# Mutating a minibinder against a glyoxalase-like domain

A tyrosine, perched beside a proline in a target loop, was the landmark of this site. Nearby lay a stretch of β-sheet carrying both polar and hydrophobic side chains. The target was a Glyoxalase/Bleomycin resistance-like N-terminal domain-containing protein from Bacteroidota, possibly just one domain of it.

Target sequence: MTFLSLQPFVPSGTDIAKAKDFFQELGFTLTWDAGDYAGFESGECKFILQKYDDKAFAENFMISVRVTSADEFWKEVKEKGLVEKYGIRLGEPVNQPYGREVNVIDLAGVCWHFVEG

Starting binder: GVEDYTDEELDAAGERQAERAESALRSFGVKVRSVRPEIRPSDDSGELLLVLEVTFEDEDGEERTVVVNAPASFLLSEMGPRDINQKVLLAVFR

Here is the predicted structure of the unmutated complex.
């Protein structure tokens, strides 16, 4: 048996419409939109955005995304003005034992770990 | 597990994790004054915990301190340091 794909459900926070815009500007493609749920992809990276706001869940949810370059990702997010536009938090690239990493805290309070390699 | 390590080895791992947490905070522009690690048993279960006391200057220039706990076993895993860093970041930005 071979698994074909994996798509976690990601909470939107209080404003799913704003979250949909944010993830598109971050670099994901919106592939379908069913209102309270929306599908996002970038290559093999897939998730389902769900209309759901729960601070405790978001704080305990962890996502790691491999990227080709942490520094380029960081530069793109900064140049697009996403911190100011969406009120997210963006860390500078840091060398960690598991790789060069950029952390993003999104609108729902989920911490995304973008790791080069 | 943690029982296979000396107190000194666990304390050293805690110090390294405090440095990683400080680096993560500074990457967000947080004005960190200190991150102090301590390995101690939980009051409830006796399980060994890493306790990080984070002192920083908030956006209003006021000194704040937050305390973050994690199982000490996280120091021994490849992914535990990432989990601890996330907990620290979220505690500061809460």
């Amino acid at each position: 048996m071979t698994f074909l794909s994996l798509q976690p459900f990601v909470p939107s926070g209080t404003d799913i419409a704003k979250a949909k815009d944010f993830f598109q500007e971050l670099g994901f493609t919106l592939t379908w939109d069913a209102g309270d749920y929306a599908g996002f992809e970038s290559g093999e990276c897939k998730f389902i955005l769900q209309k759901y706001d729960d601070k405790a869940f978001a704080e305990n949810f962890m996502i790691s995304v491999r990227v080709t370059s942490a520094d380029e990702f960081w530069k793109e997010v900064k140049e697009k003005g996403l911190v100011e536009k969406y009120g997210i938090r963006l860390g500078e690239p840091v060398n960690q034992p598991y790789g060069r990493e950029v952390n993003v805290i999104d609108l729902a309070g989920v911490c995304w770990h973008f790791v080069e390699g | 597990g943690v029982e296979d390590y000396t107190d000194e080895e666990l304390d050293a791992a805690g110090e390294r994790q405090a440095e990683r947490a400080e680096s993560a905070l500074r990457s967000f522009g947080v004005k960190v004054r200190s991150v102090r690690p301590e390995i101690r048993p939980s009051d409830d279960s006796g399980e060994l915990l890493l306790v990080l006391e984070v002192t920083f200057e908030d956006e209003d220039g006021e000194e704040r301190t937050v305390v973050v706990n994690a199982p000490a076993s996280f120091l021994l895993s490849e992914m535990g340091p990432r989990d601890i860093n996330q907990k620290v970041l979220l505690a500061v930005f809460r």

The 94-residue binder met the target mainly through its first and third helices. All structures and outcomes here were computed predictions, untested by experiment. Each mutant was built on, and compared with, the best design so far, called the reference.

## R to E at position 82

Binder R82, in the third helix, lay against target M62, Y98 and H113, hydrogen-bonded to S64 and formed a salt bridge with E101, close to the like-charged R66. With glutamate, predicted affinity was similar, and the reference stood.

E82 kept Y98 and hydrogen-bonded to H113, despite sitting near target E101. Tolerating a charge reversal suggested that the salt bridge contributed little overall.

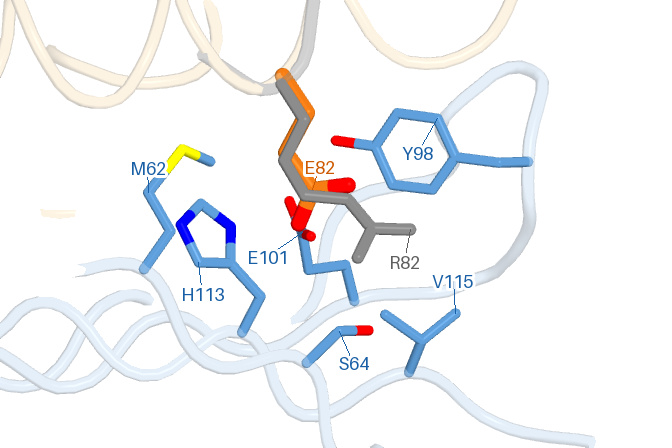
R to E at position 82, with the old side chain gray, the new one orange and target residues, including Y98, E101 and H113, blue. The close-ups each come from a single predicted structure, whose polar contacts are dashed; some don't hold up in repeat predictions, and the text doesn't count them.

## F to Y at position 28 and E to Q at position 59

Binder F28, in the first helix, rested on target R89, L90, G91 and N103, while the binder's loop residue E59 paired with target R89. One would expect this mutant to bind more weakly than the reference.

It had no reliable modelled placement. A poorly accommodated hydroxyl or the missing charge pair could have been responsible.

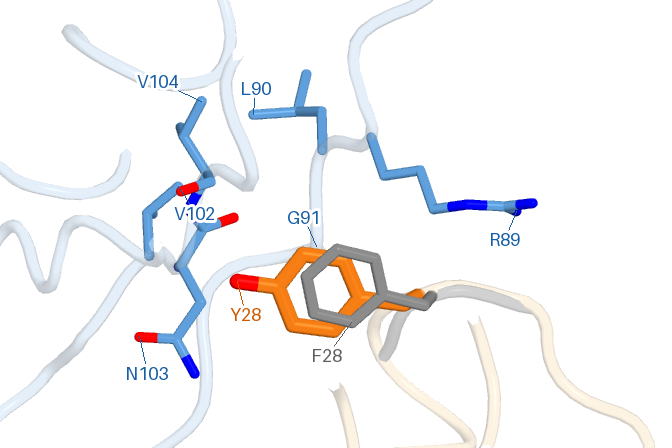
F to Y at position 28, overlaid on the earlier design's pose, near target R89, L90, G91 and N103.

## K to N at position 87

Binder K87, in the third helix, made no persistent target contact. Asparagine produced no net change in predicted binding.

N87 also stayed clear. The salt bridge from binder E59 to target R89 disappeared, apparently at little cost.

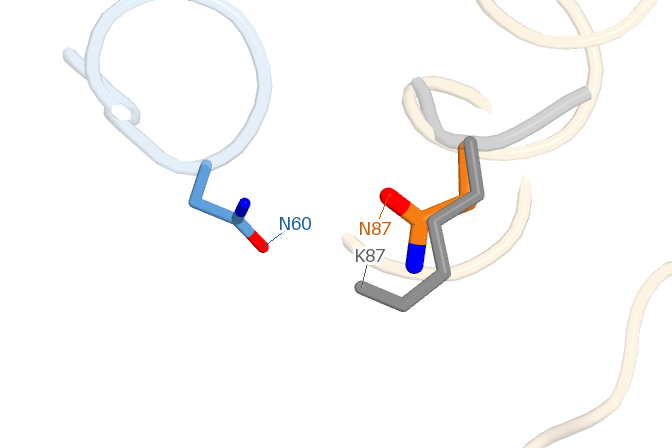
K to N at position 87, with target N60.

## F to L at position 93

Binder F93, late in the third helix, leaned on target R89 and I105. With leucine, the modelled complex was about as stable as before.

L93 kept both partners and added a backbone hydrogen bond to R89, while binder R82 lost its salt bridge. An aromatic ring seemed unnecessary here.

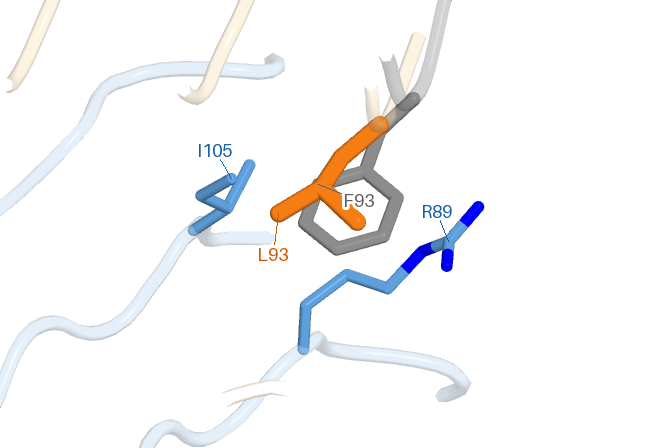
F to L at position 93, with target R89 and I105.

## R to L at position 82 and Q to M at position 86

Binder R82 reached target M62, S64, Y98, E101 and H113. One turn along, Q86 hydrogen-bonded to target H113 and the backbone of E59 and F61, and touched M62 and C111. In silico, the pair looked like a major downgrade.

No dependable pose emerged. Methionine cannot reproduce glutamine's hydrogen bonding, a plausible cause, although the branched leucine could also have contributed.

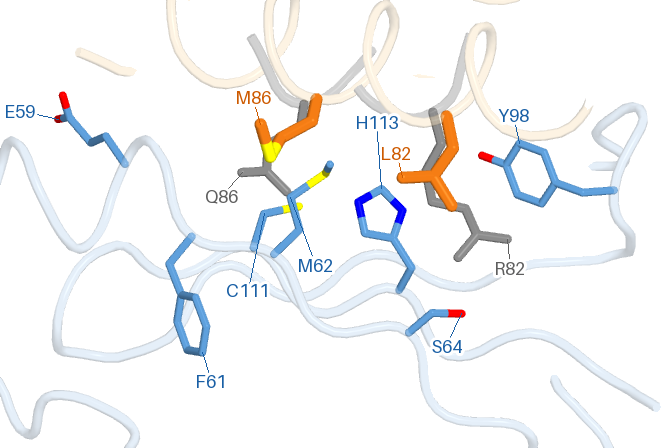
R to L at position 82 and Q to M at position 86, with target E59, F61, M62, Y98 and H113.

## R to N at position 94

The binder's terminal R94 formed a salt bridge with target E59. The mutant's predicted affinity matched the reference.

N94 hydrogen-bonded to that glutamate and touched target K55, so a neutral polar contact apparently sufficed.

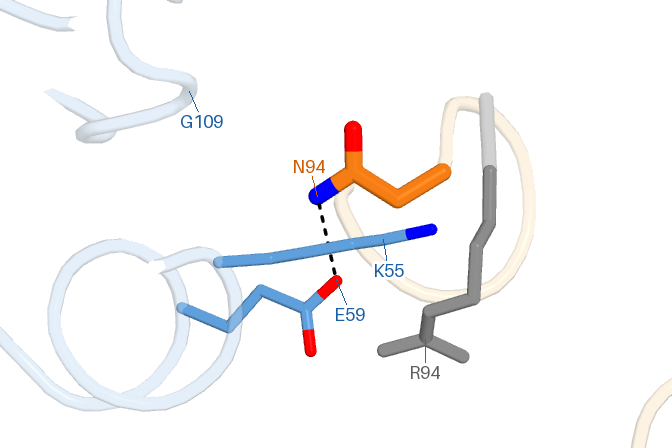
R to N at position 94, with target K55 and E59.

## R to Q at position 20

Binder R20, in the first helix, lay against target P97. The glutamine mutant was expected to bind more tightly and became the reference.

Q20 kept P97 and gained a backbone hydrogen bond to target Q96, perhaps because the helix settled better against the loop. Binder R82 lost its salt bridge to target E101.

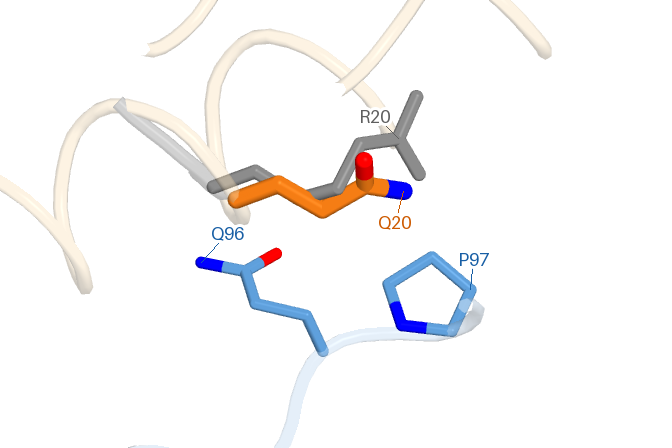
R to Q at position 20, with target Q96 and P97.

## Q to S at position 86

Binder Q86 touched target C111 and hydrogen-bonded to H113 and the backbone of E59 and F61. Introducing serine produced a loss in predicted binding.

S86 still bonded to H113 and contacted M62 and C111, but the backbone bonds were gone. Serine was probably too short to reach that loop's backbone.

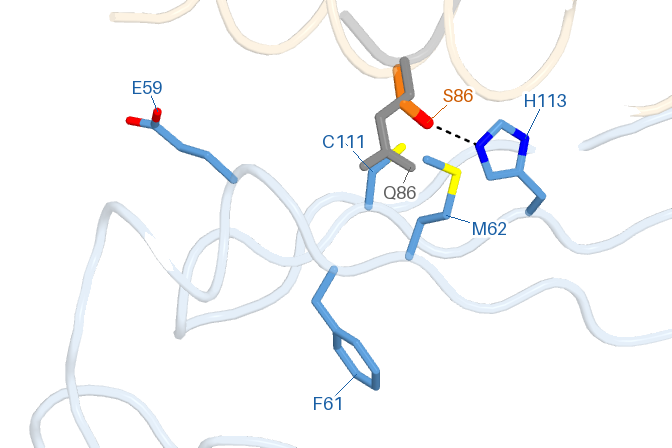
Q to S at position 86, with target E59, F61, C111 and H113.

## S to A at position 23 and E to Y at position 78

Binder S23, in the first helix, grazed target V94 and Q96, while E78, in the third, had no lasting contact. With both mutations the modelled complex was more stable, and both were carried forward.

A23 brushed V94 and Y78 brushed target Y98. Alanine favors helices and tyrosine offers packing surface, but such light contacts did not establish which mattered.

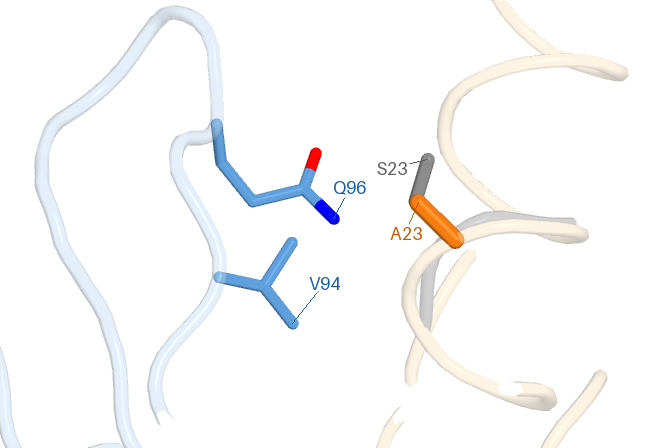
S to A at position 23, with target V94 and Q96.

## S to P at position 27

Binder S27, in the first helix, sat against target G91 and E92, with a backbone-to-backbone hydrogen bond to E92. Computationally, proline looked like a severe downgrade.

The binder could not be placed reliably. Proline lacks a backbone NH and distorts helices, so it likely disrupted this close approach.

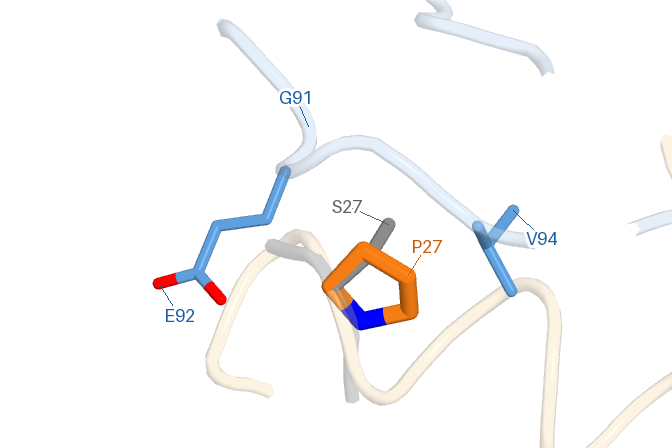
S to P at position 27, with target G91, E92 and V94.

## Y to F at position 78

Binder Y78 lightly touched target Y98. With phenylalanine, predicted affinity was similar, and tyrosine stayed.

F78 made no consistent contact, suggesting that neither the hydroxyl nor that light touch mattered much.

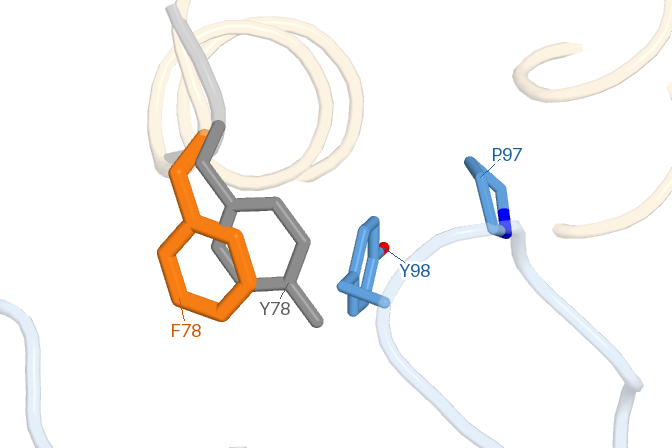
Y to F at position 78, with target P97 and Y98.

## N to L at position 85 and F to Y at position 93

In the binder's third helix, N85 hydrogen-bonded to target Q96 and Y98, and F93 rested on R89 and I105. One would expect this mutant to bind far more weakly.

Y93 kept its partners, but L85 merely skimmed Q96 and Y98. Binder Q20 lost its backbone bond, and R82 left target M62 and H113. Removing the amide at 85 was the likelier cause, though the mutations were not separated.

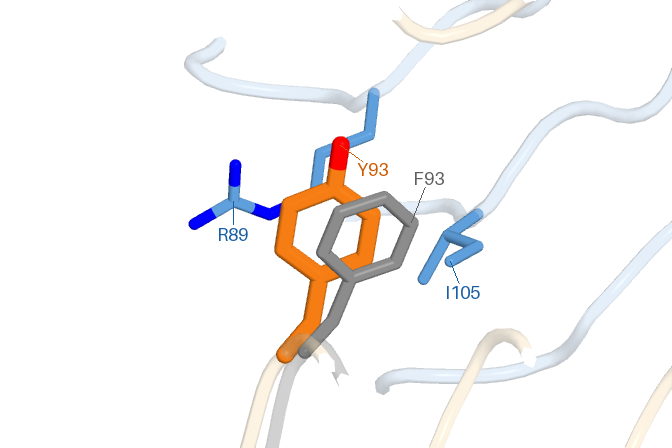
F to Y at position 93, with target R89 and I105.

## D to E at position 83

Binder D83, in the third helix, contacted target M62. Glutamate left predicted binding essentially unchanged.

E83 made the same contact, so the extra length seemed to offer nothing.

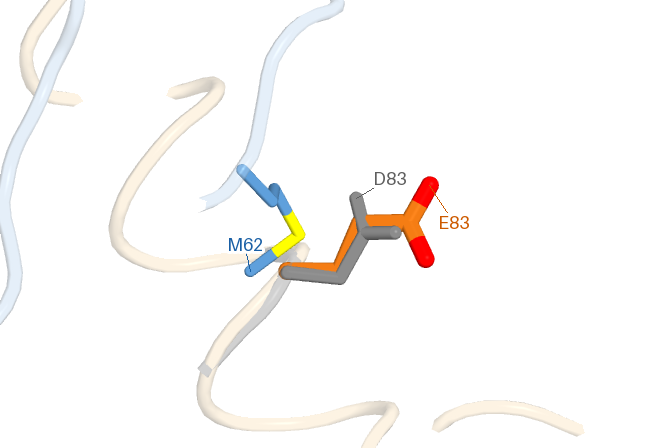
D to E at position 83, with target M62.

## P to Q at position 81

Binder P81, early in the third helix, just reached target Y98. With glutamine, the complex was predicted to be more stable, making this the reference.

Q81 itself held no steady contact. However, binder Q20 now packed against target Q96 and Y78 against P97, while R82 moved away from M62 and R66, and N85 lost its bond to Q96. Removing proline may have let the helix reseat.

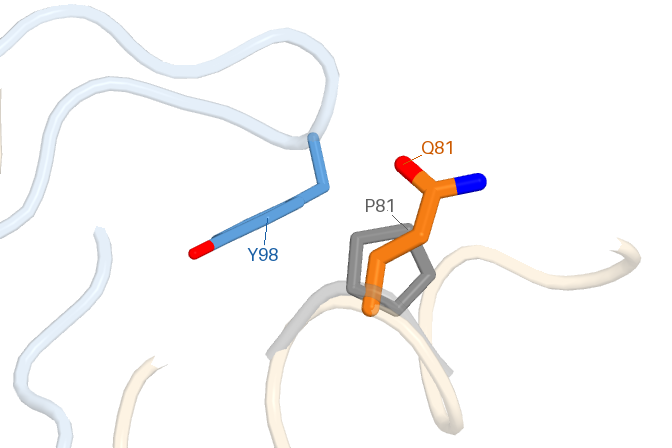
P to Q at position 81, with target Y98.

## A to V at position 24

Binder A24, in the first helix, grazed target Q96. In silico, valine looked like a wash.

V24 also brushed target E101 and N103, and binder L89 shifted from N103 to I105. The added bulk apparently fitted without packing usefully.

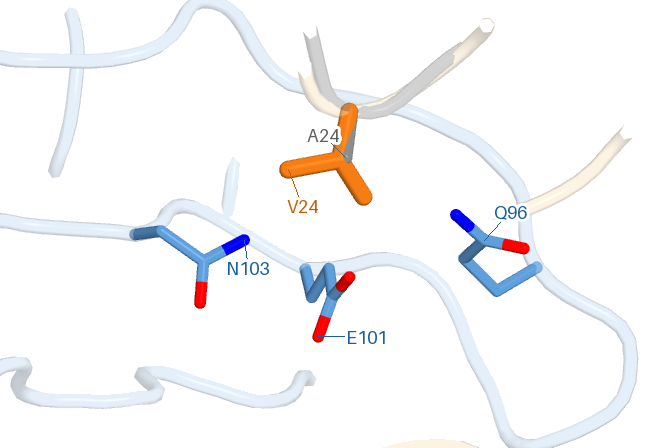
A to V at position 24, with target Q96, E101 and N103.

## D to N at position 83

Binder D83 still lay against target M62. The asparagine mutant had similar predicted affinity.

N83 kept that contact, so charge here seemed as unimportant as length.

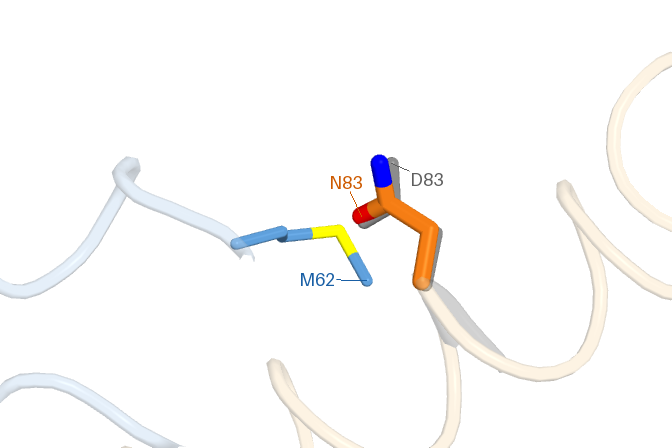
D to N at position 83, with target M62.

## Q to Y at position 20

Binder Q20 contacted target Q96 and P97, with a backbone hydrogen bond to Q96. The tyrosine mutant was expected to bind just as tightly, and glutamine stayed.

Y20 kept the bond and P97, while binder Q81 reached target Y98 and N85 regained Q96. Different neutral side chains apparently supported the same backbone contact.

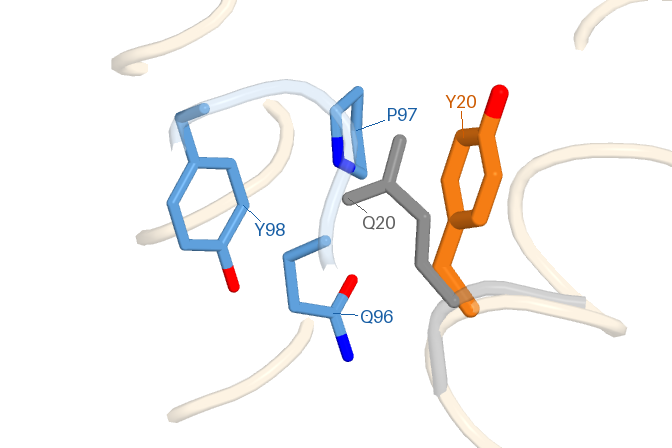
Q to Y at position 20, with target Q96, P97 and Y98.

## N to Q at position 85

Binder N85 hydrogen-bonded to target Y98. Glutamine produced a large loss in predicted binding.

Q85 bonded to target Q96 and E101 instead. Binder R82 regained its salt bridge, but Q20 lost its hold on Q96 and P97. The longer side chain probably disturbed the fit against this loop, as leucine may have done earlier.

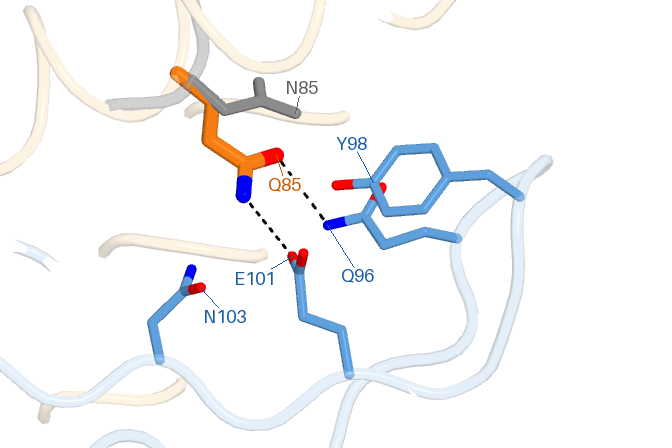
N to Q at position 85, with target Q96, Y98 and E101.

## R to M at position 82

Binder R82 hydrogen-bonded to target S64 and lay against Y98 and H113. With methionine, the modelled complex was more stable, and the mutation was kept.

M82 gave up S64 but nestled among M62, Y98 and H113. A flexible, uncharged chain probably suited those rings and the target methionine better than either charge. This also hinted that Q86 was the costlier loss in the earlier double mutant, though leucine was never tested alone.

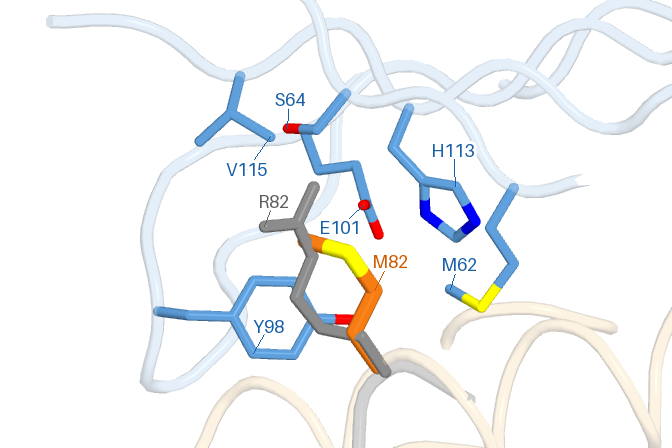
R to M at position 82, with target M62, S64, Y98 and H113.

## What this target wanted

The best design carried Q20, A23, Y78, Q81 and M82. It was predicted to bind far better than the start, with a confidently modelled interface.

Final binder: GVEDYTDEELDAAGERQAEQAEAALRSFGVKVRSVRPEIRPSDDSGELLLVLEVTFEDEDGEERTVVVNAPASFLLSYMGQMDINQKVLLAVFR

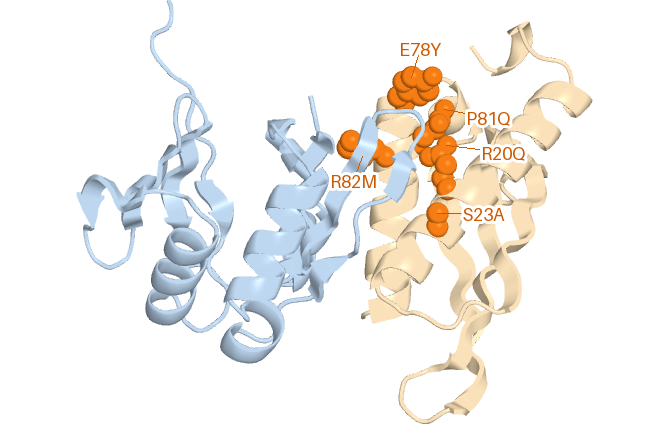
The whole final complex, with the target pale blue, the binder pale orange and side chains differing from the start as orange spheres.

The predictions favored a polar core on the binder's third helix: asparagine at 85 bonding to target Y98, and glutamine at 86 reaching the E59 and F61 backbone and H113. Beside it, they preferred methionine at 82 and glutamine over proline at 81. Binder L89, L90 and F93 covered target N103, I105 and R89, with leucine also acceptable at 93.

On the first helix, they favored a neutral residue at 20 against target Q96 and P97, an intact backbone contact from 27 to E92, and keeping F28, though it was never changed alone. Binder positions 83, 87 and 94 tolerated the mutations tried, and individual salt bridges appeared dispensable. The changes to avoid were proline at 27, a longer side chain at 85, and shortening or removing the amide side chain at 86.